# Nanobody design against toxin Y4kP

Target, toxin Y4kP from Hyphomicrobiales (possibly a single domain): MSDRRIRWTLRALRRLDEIGAHIEQDNPAAAARVISRIVSAADMLVEQPAIGRVGRIKGTREAVLSDISYIIAYRVGRDIEILTIIHTSRRWPSAL

Starting binder, a 124-residue nanobody: QVQLVESGGGLVQTGDSLRLSCAASGRIFSFMTKGWFRQAPGKERELVAAITRNGEKTYYADFAKGRFTISRDNAKNMLYLRMSSLKPEDTAVYYCAAGFGADQVDYEDNYNYWGQGTQVTVSS

Here is the predicted structure of the unmutated complex.
């Protein structure tokens, strides 16, 4: 059986922190809820790595969290690697 | 960005108590599993105590049970370790750590951020 784990890149951790700080300016309770939602979604990728669509950048996948308007960009290998978090209204990055 | 800074270490005598503090920056710290590790000279770093995400469970190494208490303050973004009945074998550098690791709280790869450590020295 696979002992797949989740690994967060520094970019993804910084994005998560930025997202929380941004929302907290106007709504601290919403910031906590959004952070929790993203972290829970990322955890589920260990169990369901193929649930996201094939990503725009080669070798990546995207888990769309339409309820909060965020996308988790990730890579599936030995482990699940969380590459970044993108708001659906933002321009897509050219590289991950 | 999460940064962790430990304080509260020092030279104490056998039987004394100390409280270690870990000041954290960043909004995501309160959502992480948090732990204290220690490393004595010539030994591998080992878990002392951990508190899971959401604060629902605490874990203690056998040597810490009954003597040490881990706690947190999310409003202040702080993690604490209260150490009592200190012994010379507790002499070590103590590290604060935090991460999104899951089930094995003593597995260092589960911790994304580490402080630089604070020295605790317990004399006879």
């Amino acid at each position: 059986m696979s002992d797949r784990r989740i690994r967060w890149t520094l970019r993804a951790l910084r994005r998560l922190d930025e997202i929380g700080a941004h929302i907290e300016q106007d709504n601290p309770a919403a910031a906590a809820r959004v952070i929790s939602r993203i972290v829970s979604a990322a955890d589920m990728l260990v169990e369901q790595p193929a649930i996201g669509r094939v990503g725009r950048i080669k070798g990546t996948r995207e888990a769309v969290l339409s309820d909060i308007s965020y996308i988790i960009a990730y890579r599936v290998g030995r482990d699940i690697e969380i590459l970044t978090i993108i708001h659906t209204s933002r321009r897509w990055p050219s590289a991950l | 960005q999460v940064q962790l800074v430990e304080s509260g270490g020092g030279l104490v005598q056998t039987g004394d108590s100390l409280r270690l503090s870990c000041a954290a920056s960043g909004r995501i710290f309160s959502f992480m599993t948090k732990g204290w590790f220690r490393q004595a000279p010539g030994k591998e770093r080992e878990l002392v105590a951990a508190i899971t995400r959401n604060g629902e469970k605490t874990y203690y190494a056998d040597f810490a049970k009954g003597r040490f208490t881990i706690s947190r303050d999310n409003a202040k973004n702080m993690l604490y370790l209260r150490m009592s009945s200190l012994k010379p074998e507790d002499t070590a550098v103590y590290y604060c750590a935090a991460g999104f690791g899951a089930d094995q709280v003593d597995y260092e790869d589960n911790y994304n951020y580490w402080g630089q450590g604070t020295q605790v020295t317990v004399s006879s």

The site is a largely helical face of the target, bordered by a strand carrying Arg5, Ile6 and Trp8. From the binder's CDR1, Arg27 forms a salt bridge with target Glu24, while Ile28 and Phe31 meet at target Ile35. Arg53 in CDR2 pairs with target Asp43, CDR3 covers target Trp8, Leu13 and Val39, and framework Gln1 hydrogen-bonds to target Arg14 and Asp17.

All structures and binding effects here come from computation, not experiment. Numbering is sequential along each chain, with no antibody scheme applied. Each variant makes replacements in the incumbent, the best binder so far.

1. Asn110Gln lengthens a CDR3 side chain that hydrogen-bonds to target Arg5. For this variant, the predicted strength of binding persists. Gln110 only grazes Arg5, but binder Gln104 gains a hydrogen bond to it and Asp109 a salt bridge, which may compensate. The starting design remains the incumbent.

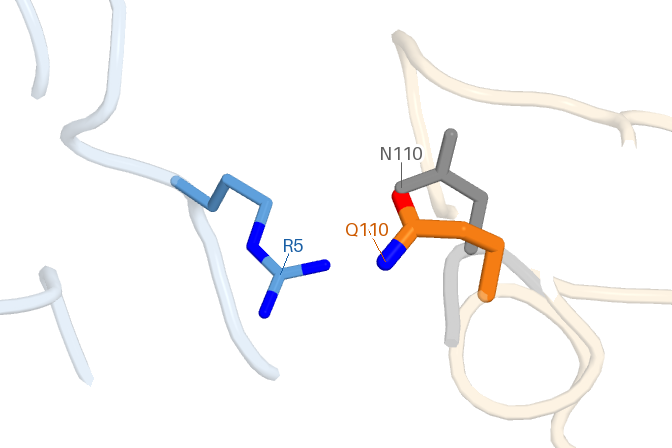
Asn110Gln beside target Arg5, with the old side chain gray, the new one orange and target residues blue. These views use one predicted model apiece and draw its polar contacts as dashes; some don't hold up in repeat predictions, and the text doesn't count them.

2. Gly26Tyr + Phe31Met + Asn110Ser alters a glycine that skims target Asp17, a ring lying against target Ala32 and Ile35, and the hydrogen bond to target Arg5. After these replacements, the binder is predicted to bind more loosely. Tyr26 rests on Asp17, Met31 keeps the ring's partners, and Ser110 loses touch. Binder Asp109 picks up Arg5, but Tyr107 leaves it and Gln1 loses its backbone hydrogen bond to Asp17. No single replacement can be blamed, and none is kept.

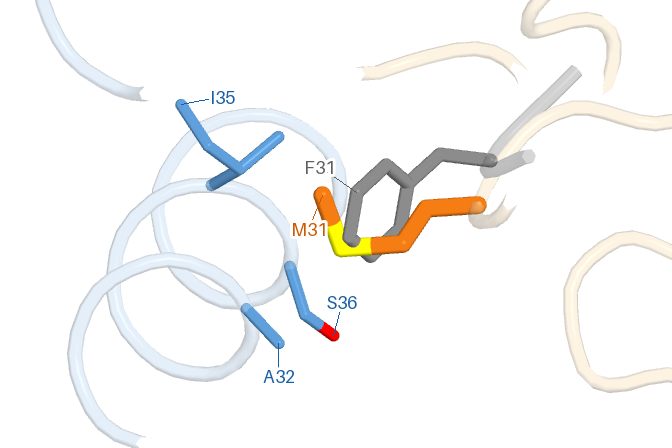
Phe31Met with target Ala32, Ile35 and Ser36.

3. Arg27Ser + Ile28Met + Asp109Asn replaces the arginine paired with target Glu24, an isoleucine nestled against target Leu13, Leu16, Asp17 and Ile35, and an aspartate at the fringe of target Arg5. Versus the incumbent, this variant is predicted to be much the weaker binder and is dropped. No reliable binding arrangement emerges. Losing the salt bridge while reshaping the adjacent hydrophobic contact plausibly unseats CDR1, though the effects cannot be separated.

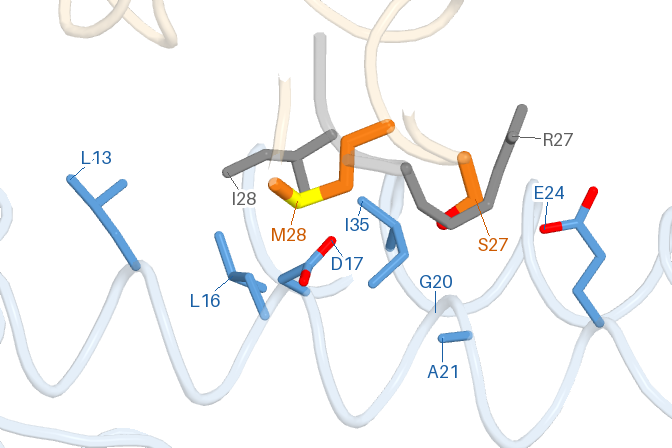
Arg27Ser and Ile28Met among target Leu13, Leu16, Asp17, Glu24 and Ile35.

4. Phe100Ile + Tyr107Lys + Asn110Ile changes the ring covering target Trp8, Leu13, Leu16 and Val39, plus two residues touching target Arg5. For this variant, computed binding strength holds roughly steady, so the incumbent stays. Ile100 keeps all those partners except Leu16, Lys107 disengages and Ile110 barely reaches Arg5. Binder Asp109 bridges to Arg5, and Tyr113 adds target Leu10. Position 100 apparently need not be aromatic.

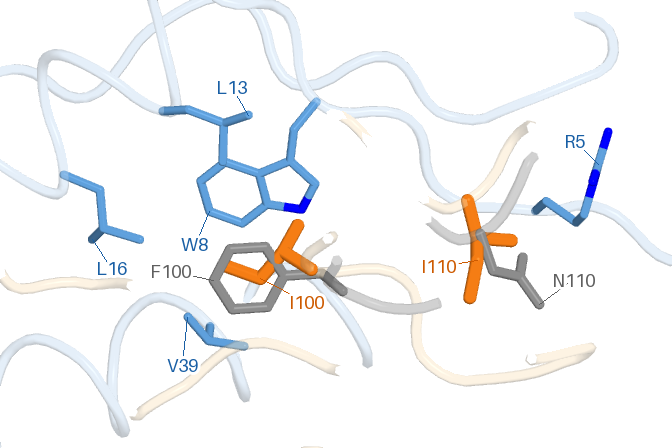
Phe100Ile and Asn110Ile with target Arg5, Trp8, Leu13, Leu16 and Val39.

5. Gly26Lys + Arg27His + Asp109Trp replaces the glycine near target Asp17, the arginine lying along target Ala21 and Glu24, and the aspartate near target Arg5. After these replacements, the binder is expected to bind more loosely, and they are discarded. It docks differently: His27 lies against target Trp8 and hydrogen-bonds to its backbone, Lys26 brushes target Asp43, and Trp109 finds no lasting partner. Shorter and mostly neutral, histidine may fail to hold CDR1 at Glu24.

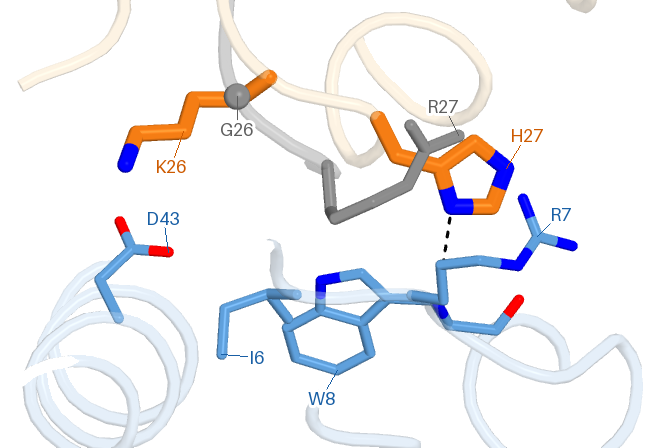
Arg27His and Gly26Lys near target Ile6, Arg7, Trp8 and Asp43, with the old binder laid onto the new pose.

6. Arg53His + Asn112Ser + Tyr113Arg changes the salt-bridge partner of target Asp43 and two residues resting on target Leu13. Versus the incumbent, this variant is modelled as the weaker binder and is set aside. Its position on the target is uncertain. Weakening an ion pair and putting charge beside a leucine could each contribute.

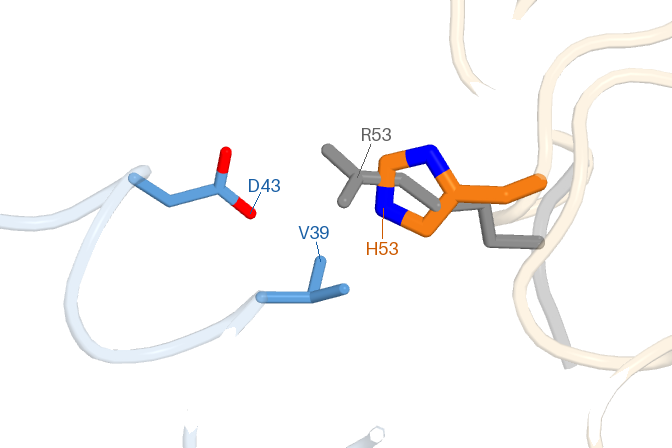
Arg53His with target Val39 and Asp43.

7. Gly26His adds a side chain where the binder only skims target Asp17. For this variant, the predicted strength of binding shrinks sharply, and glycine stays. No dependable complex is modelled. Glycine may permit a backbone shape that CDR1 needs, but bulk alone is an incomplete explanation, since the Tyr26 variant still docked.

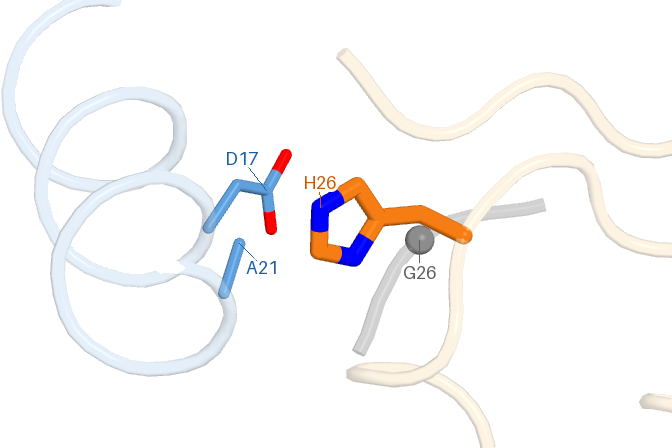
Gly26His near target Asp17 and Ala21.

8. Ile28Lys replaces the side chain set against target Leu13, Leu16, Asp17 and Ile35. After Ile28Lys, the binder is predicted to bind far more loosely, and the incumbent stands. The model finds no convincing placement. Despite the nearby aspartate, this patch is mainly hydrophobic, and burying a charge in it is probably costly.

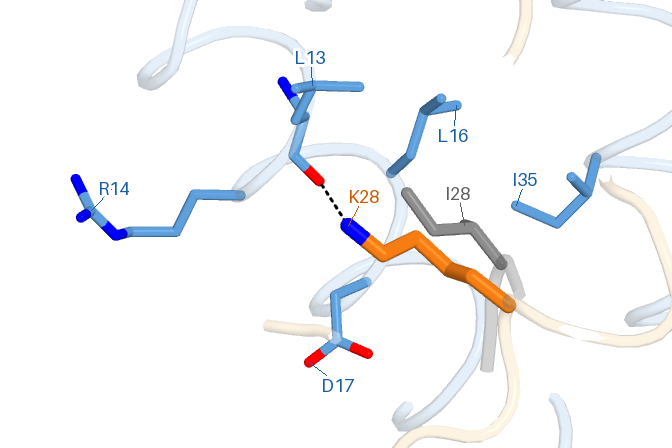
Ile28Lys among target Leu13, Arg14, Leu16, Asp17 and Ile35.

9. Ile28Leu moves the branch point of that same side chain, against target Leu13, Leu16, Asp17 and Ile35. Versus the incumbent, this variant is predicted to be the stronger binder, and it takes over. Leu28 keeps all but Leu13. Binder Arg27 trades its main-chain hydrogen bond to Asp17 for a salt bridge and a bond to that residue's backbone. Gln1 swaps its own Asp17 bond for packing, and Asn110 releases target Arg5. Leucine seems to preserve the hydrophobic fit while letting Arg27 engage both acids.

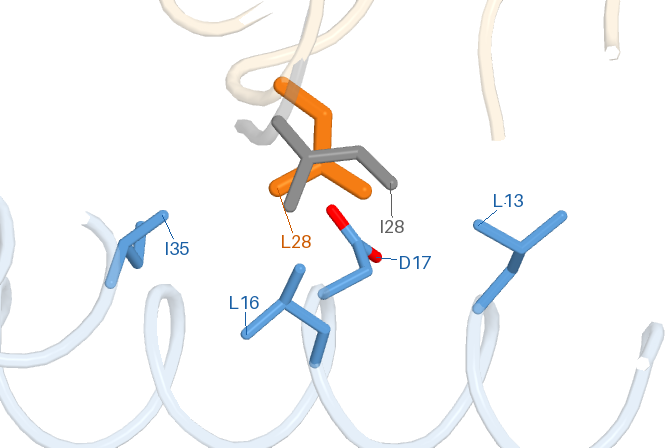
Ile28Leu among target Leu13, Leu16, Asp17 and Ile35.

10. Phe31Leu + Arg53Lys + Asp109Phe alters the ring on target Ala32 and Ile35, the arginine now touching target Val39 as well as Asp43, and an aspartate now paired with target Arg5. For this variant, computed binding strength falls steeply, and nothing carries forward. Leu31 reaches only Ile35, while Lys53 and Phe109 hold no steady contact. Losing two salt bridges and some packing together probably explains the drop.

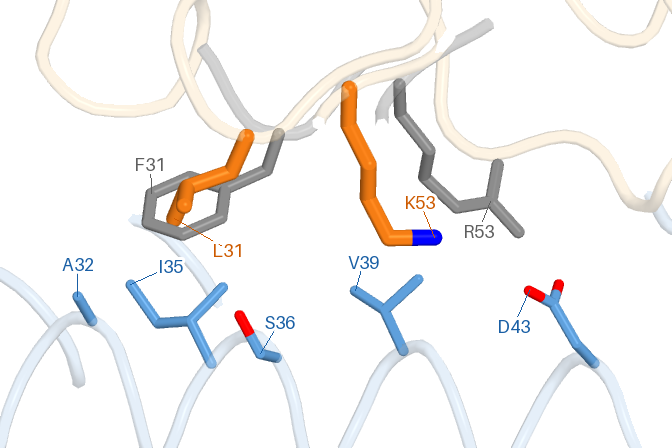
Phe31Leu and Arg53Lys with target Ala32, Ile35, Ser36, Val39 and Asp43.

11. Arg53Lys + Asn110Tyr + Tyr113Phe changes residues that respectively contact target Val39 and Asp43, graze target Arg5, and lean on target Leu13. After these replacements, the binder is predicted to bind about as before, leaving the incumbent in place. Here Lys53 retains both partners, salt bridge included, so lysine can serve in some settings. Tyr110 lies against Arg5, and Phe113 still covers Leu13, suggesting that the hydroxyl at 113 is dispensable.

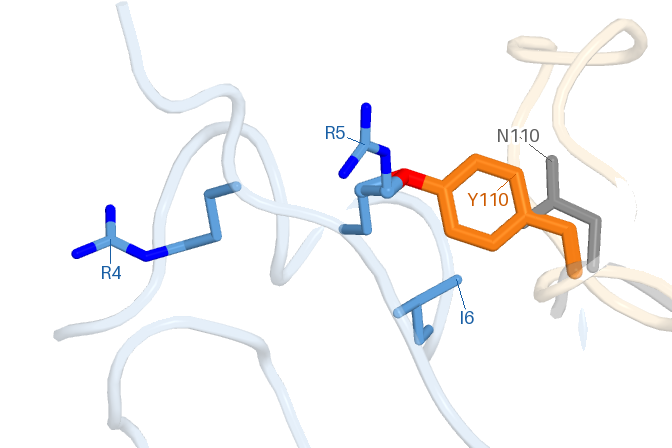
Asn110Tyr beside target Arg4, Arg5 and Ile6.

12. Phe100Leu + Asp103Gly + Asn110Ser replaces the ring on target Trp8, Leu13, Leu16 and Val39, an aspartate without a stable partner, and the asparagine grazing target Arg5. Versus the incumbent, this variant is expected to be the stronger binder, and all three replacements carry forward. Leu100 gives up Leu16 but adds a backbone hydrogen bond to Trp8. Gly103 and Ser110 touch the target's strand lightly. Binder Ala102 now packs against target Ile6 and pairs with it backbone to backbone, and Phe31 gains target Ser36. Together, the smaller residues may let CDR3 settle along the strand.

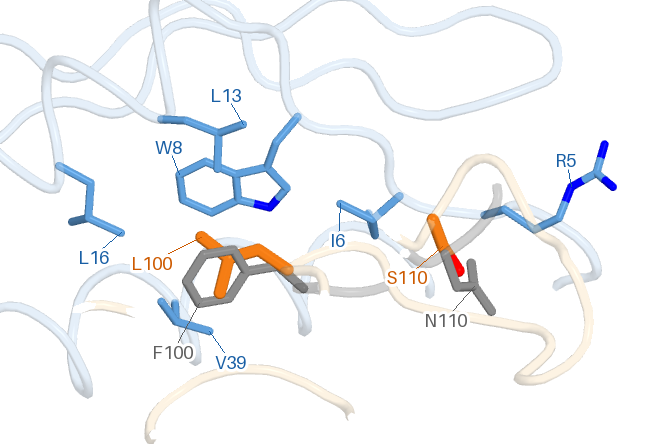
Phe100Leu and Asn110Ser with target Arg5, Ile6, Trp8, Leu13, Leu16 and Val39.

13. Ala102Thr enlarges the residue paired with target Ile6. For this variant, the predicted strength of binding persists, and the incumbent is unchanged. Thr102 keeps the pairing and packing and adds a hydrogen bond to the Ile6 backbone. However, binder Leu100 loses its bond to target Trp8, and Tyr107 loses one to target Asp79. The gain and losses may cancel.

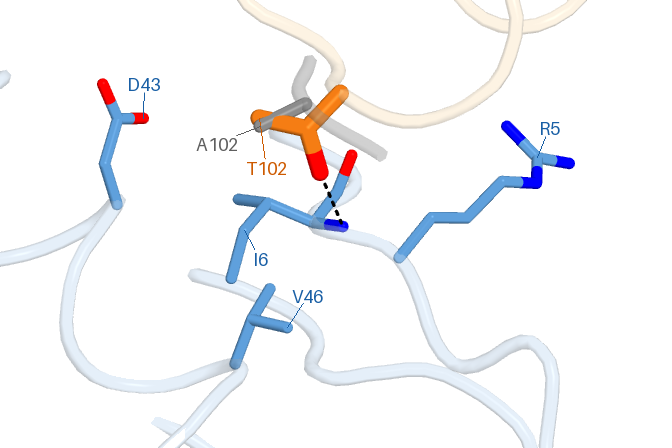
Ala102Thr with target Arg5, Ile6, Asp43 and Val46.

14. Ala102Thr + Gln104Gly + Tyr107Leu changes the partner of target Ile6, a glutamine brushing target Arg5, and a tyrosine that lies on Arg5 and bonds to target Asp79. After these replacements, the binder is expected to bind about as before, so none is adopted. Thr102 again trades the Leu100 bond to target Trp8 for one to Ile6. Gly104 is out of contact and Leu107 scarcely meets Arg5, suggesting that the original side chains contribute little.

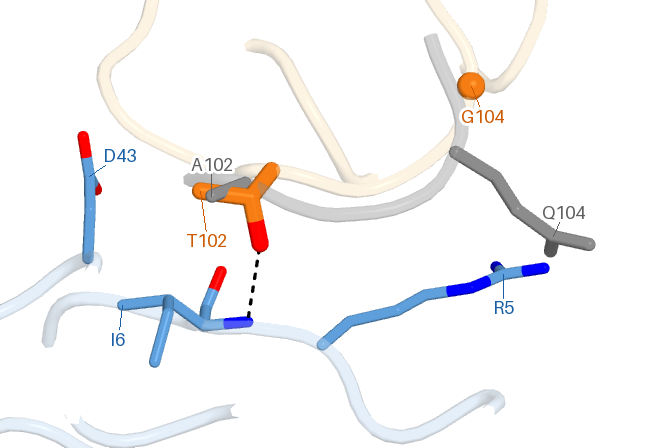
Ala102Thr and Gln104Gly with target Arg5, Ile6 and Asp43.

15. Leu100Trp puts a double ring where leucine meets target Trp8, Leu13 and Val39. Versus the incumbent, this variant is predicted to be far the weaker binder, and leucine stays. No well-defined complex results. Since phenylalanine, isoleucine and leucine have all fitted here, tryptophan probably exceeds the available room.

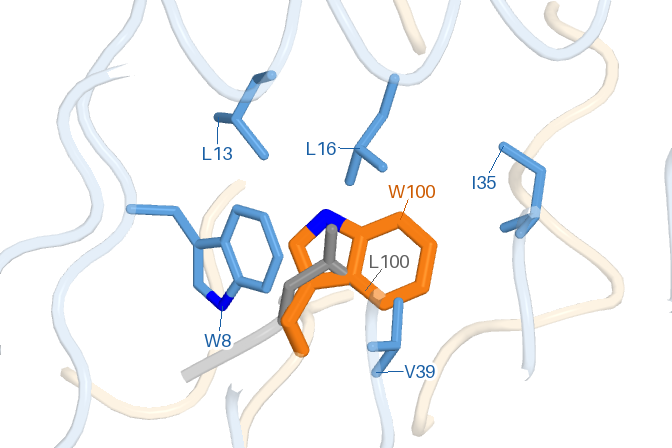
Leu100Trp among target Trp8, Leu13, Leu16, Ile35 and Val39.

16. Glu108Ser removes a CDR3 charge that has no regular contact with the target. For this variant, modelled binding strength is essentially unchanged, and the incumbent remains. Ser108 also stays clear of the target, consistent with a position facing solvent.

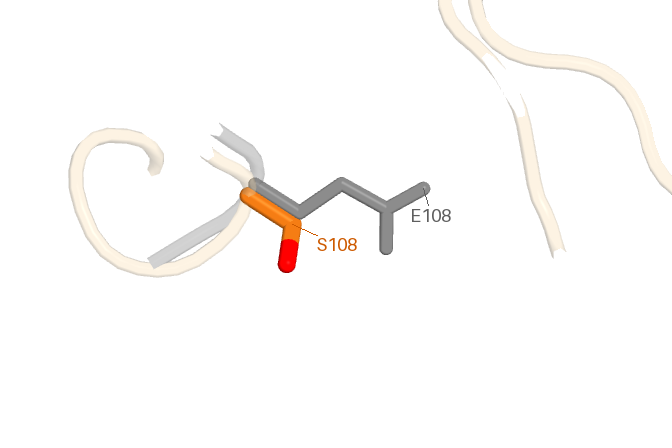
Glu108Ser, with no target residue close enough to be drawn.

17. Arg27Lys + Leu100Ile + Asp109Gly replaces the arginine bridging target Asp17 and Glu24, the leucine on target Trp8, Leu13 and Val39, and an aspartate just touching target Arg7. After these replacements, the binder is predicted to bind much more loosely, and they are rejected. Its docking cannot be assigned with confidence. Isoleucine was tolerated at 100 earlier, so suspicion falls on Lys27, whose single amine may not span both acids. Gly109 or the combination could also be responsible.

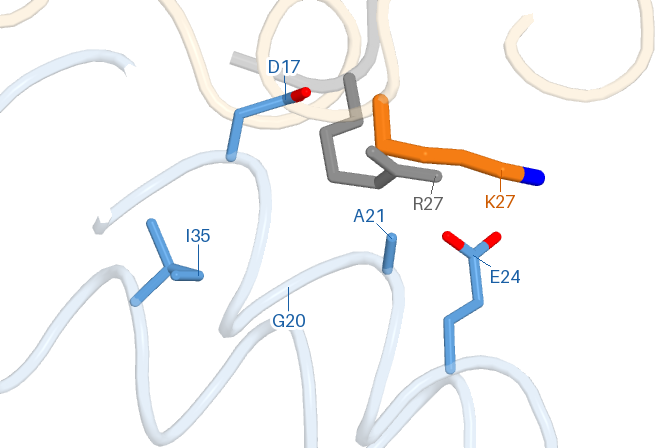
Arg27Lys with target Asp17, Gly20, Ala21, Glu24 and Ile35.

18. Lys57Arg + Ala102Thr + Tyr107Leu changes a CDR2 lysine without steady contacts, the alanine on target Ile6, and the tyrosine at target Arg5 and Asp79. Versus the incumbent, this variant is modelled as an equally good binder and does not displace it. Arg57 remains unengaged, Thr102 adds its bond to Ile6, and Leu107 grazes Arg5. Binder Leu100 loses its bond to target Trp8 and Phe31 leaves target Ser36, apparently another even trade.

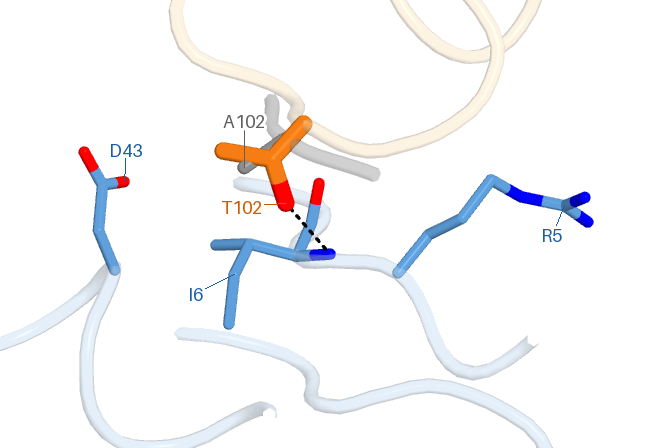
Ala102Thr beside target Arg5, Ile6 and Asp43.

19. Gly55Asp + Ala102Thr + Tyr107Leu changes a CDR2 glycine with no steady contact, along with the same residues at target Ile6 and at target Arg5 and Asp79. For this variant, the predicted strength of binding grows, and it becomes the incumbent. Thr102 and Leu107 behave as before, and Asp55 has no lasting partner. Binder Arg27, Phe31 and Arg53 even shed packing on target Asp17, Ser36 and Val39, respectively. Comparison with variants 14 and 18 points toward Asp55, perhaps through loop shape or charge, but it is untested alone and the contacts do not explain the gain.

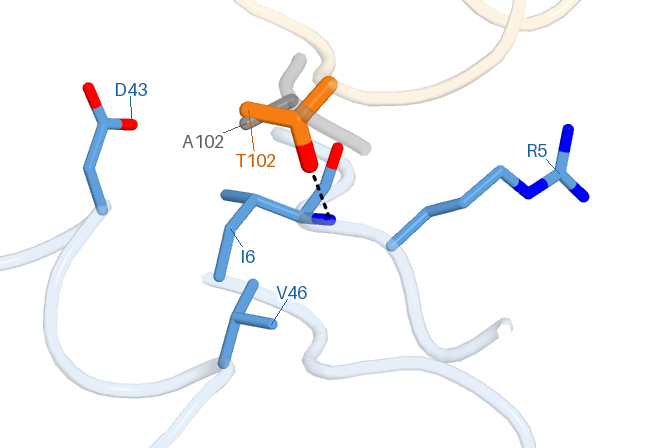
Ala102Thr among target Arg5, Ile6, Asp43 and Val46.

Variant 19 is the best design overall, with a confidently modelled interface and far stronger predicted binding than the start. It carries Ile28Leu + Gly55Asp + Phe100Leu + Ala102Thr + Asp103Gly + Tyr107Leu + Asn110Ser.

Final binder: QVQLVESGGGLVQTGDSLRLSCAASGRLFSFMTKGWFRQAPGKERELVAAITRNDEKTYYADFAKGRFTISRDNAKNMLYLRMSSLKPEDTAVYYCAAGLGTGQVDLEDSYNYWGQGTQVTVSS

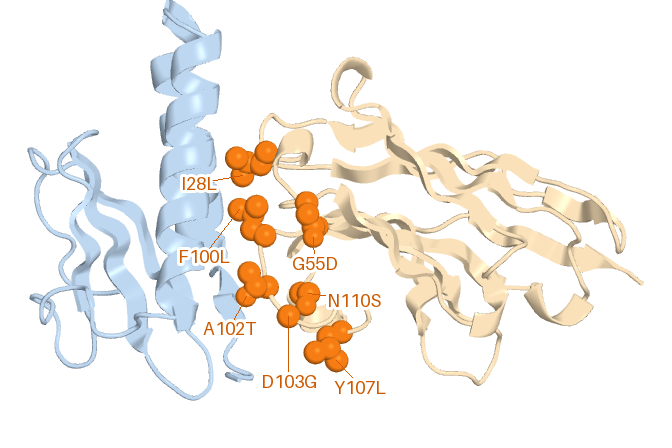
The final complex, target pale blue and binder pale orange, with side chains that differ from the start as orange spheres.

Against this target, the predictions favor hydrophobic side chains of moderate size, flanked by positive charges. Binder Leu28 suits target Leu16 and Ile35, Phe31 covers Ala32 and Ile35, and Leu100 fits between Trp8, Leu13 and Val39. An aromatic ring at binder position 113 also rests on Leu13. At the edges, the favored residues are Arg27 for target Asp17 and Glu24, and arginine, or less reliably lysine, at 53 for target Asp43.

In CDR3, the predictions favor backbone pairing with target Ile6 through alanine or threonine at 102, an arrangement that arrives with Leu100, Gly103 and Ser110 together. Binder positions 104, 107, 108 and 110 appear permissive, and Asp55 is worth keeping although its role is unclear. The clearest things to avoid are histidine at 26, lysine at 28 and tryptophan at 100. Every variant that replaces Gly26 or Arg27 is predicted to bind more weakly, though Arg27 is never changed alone.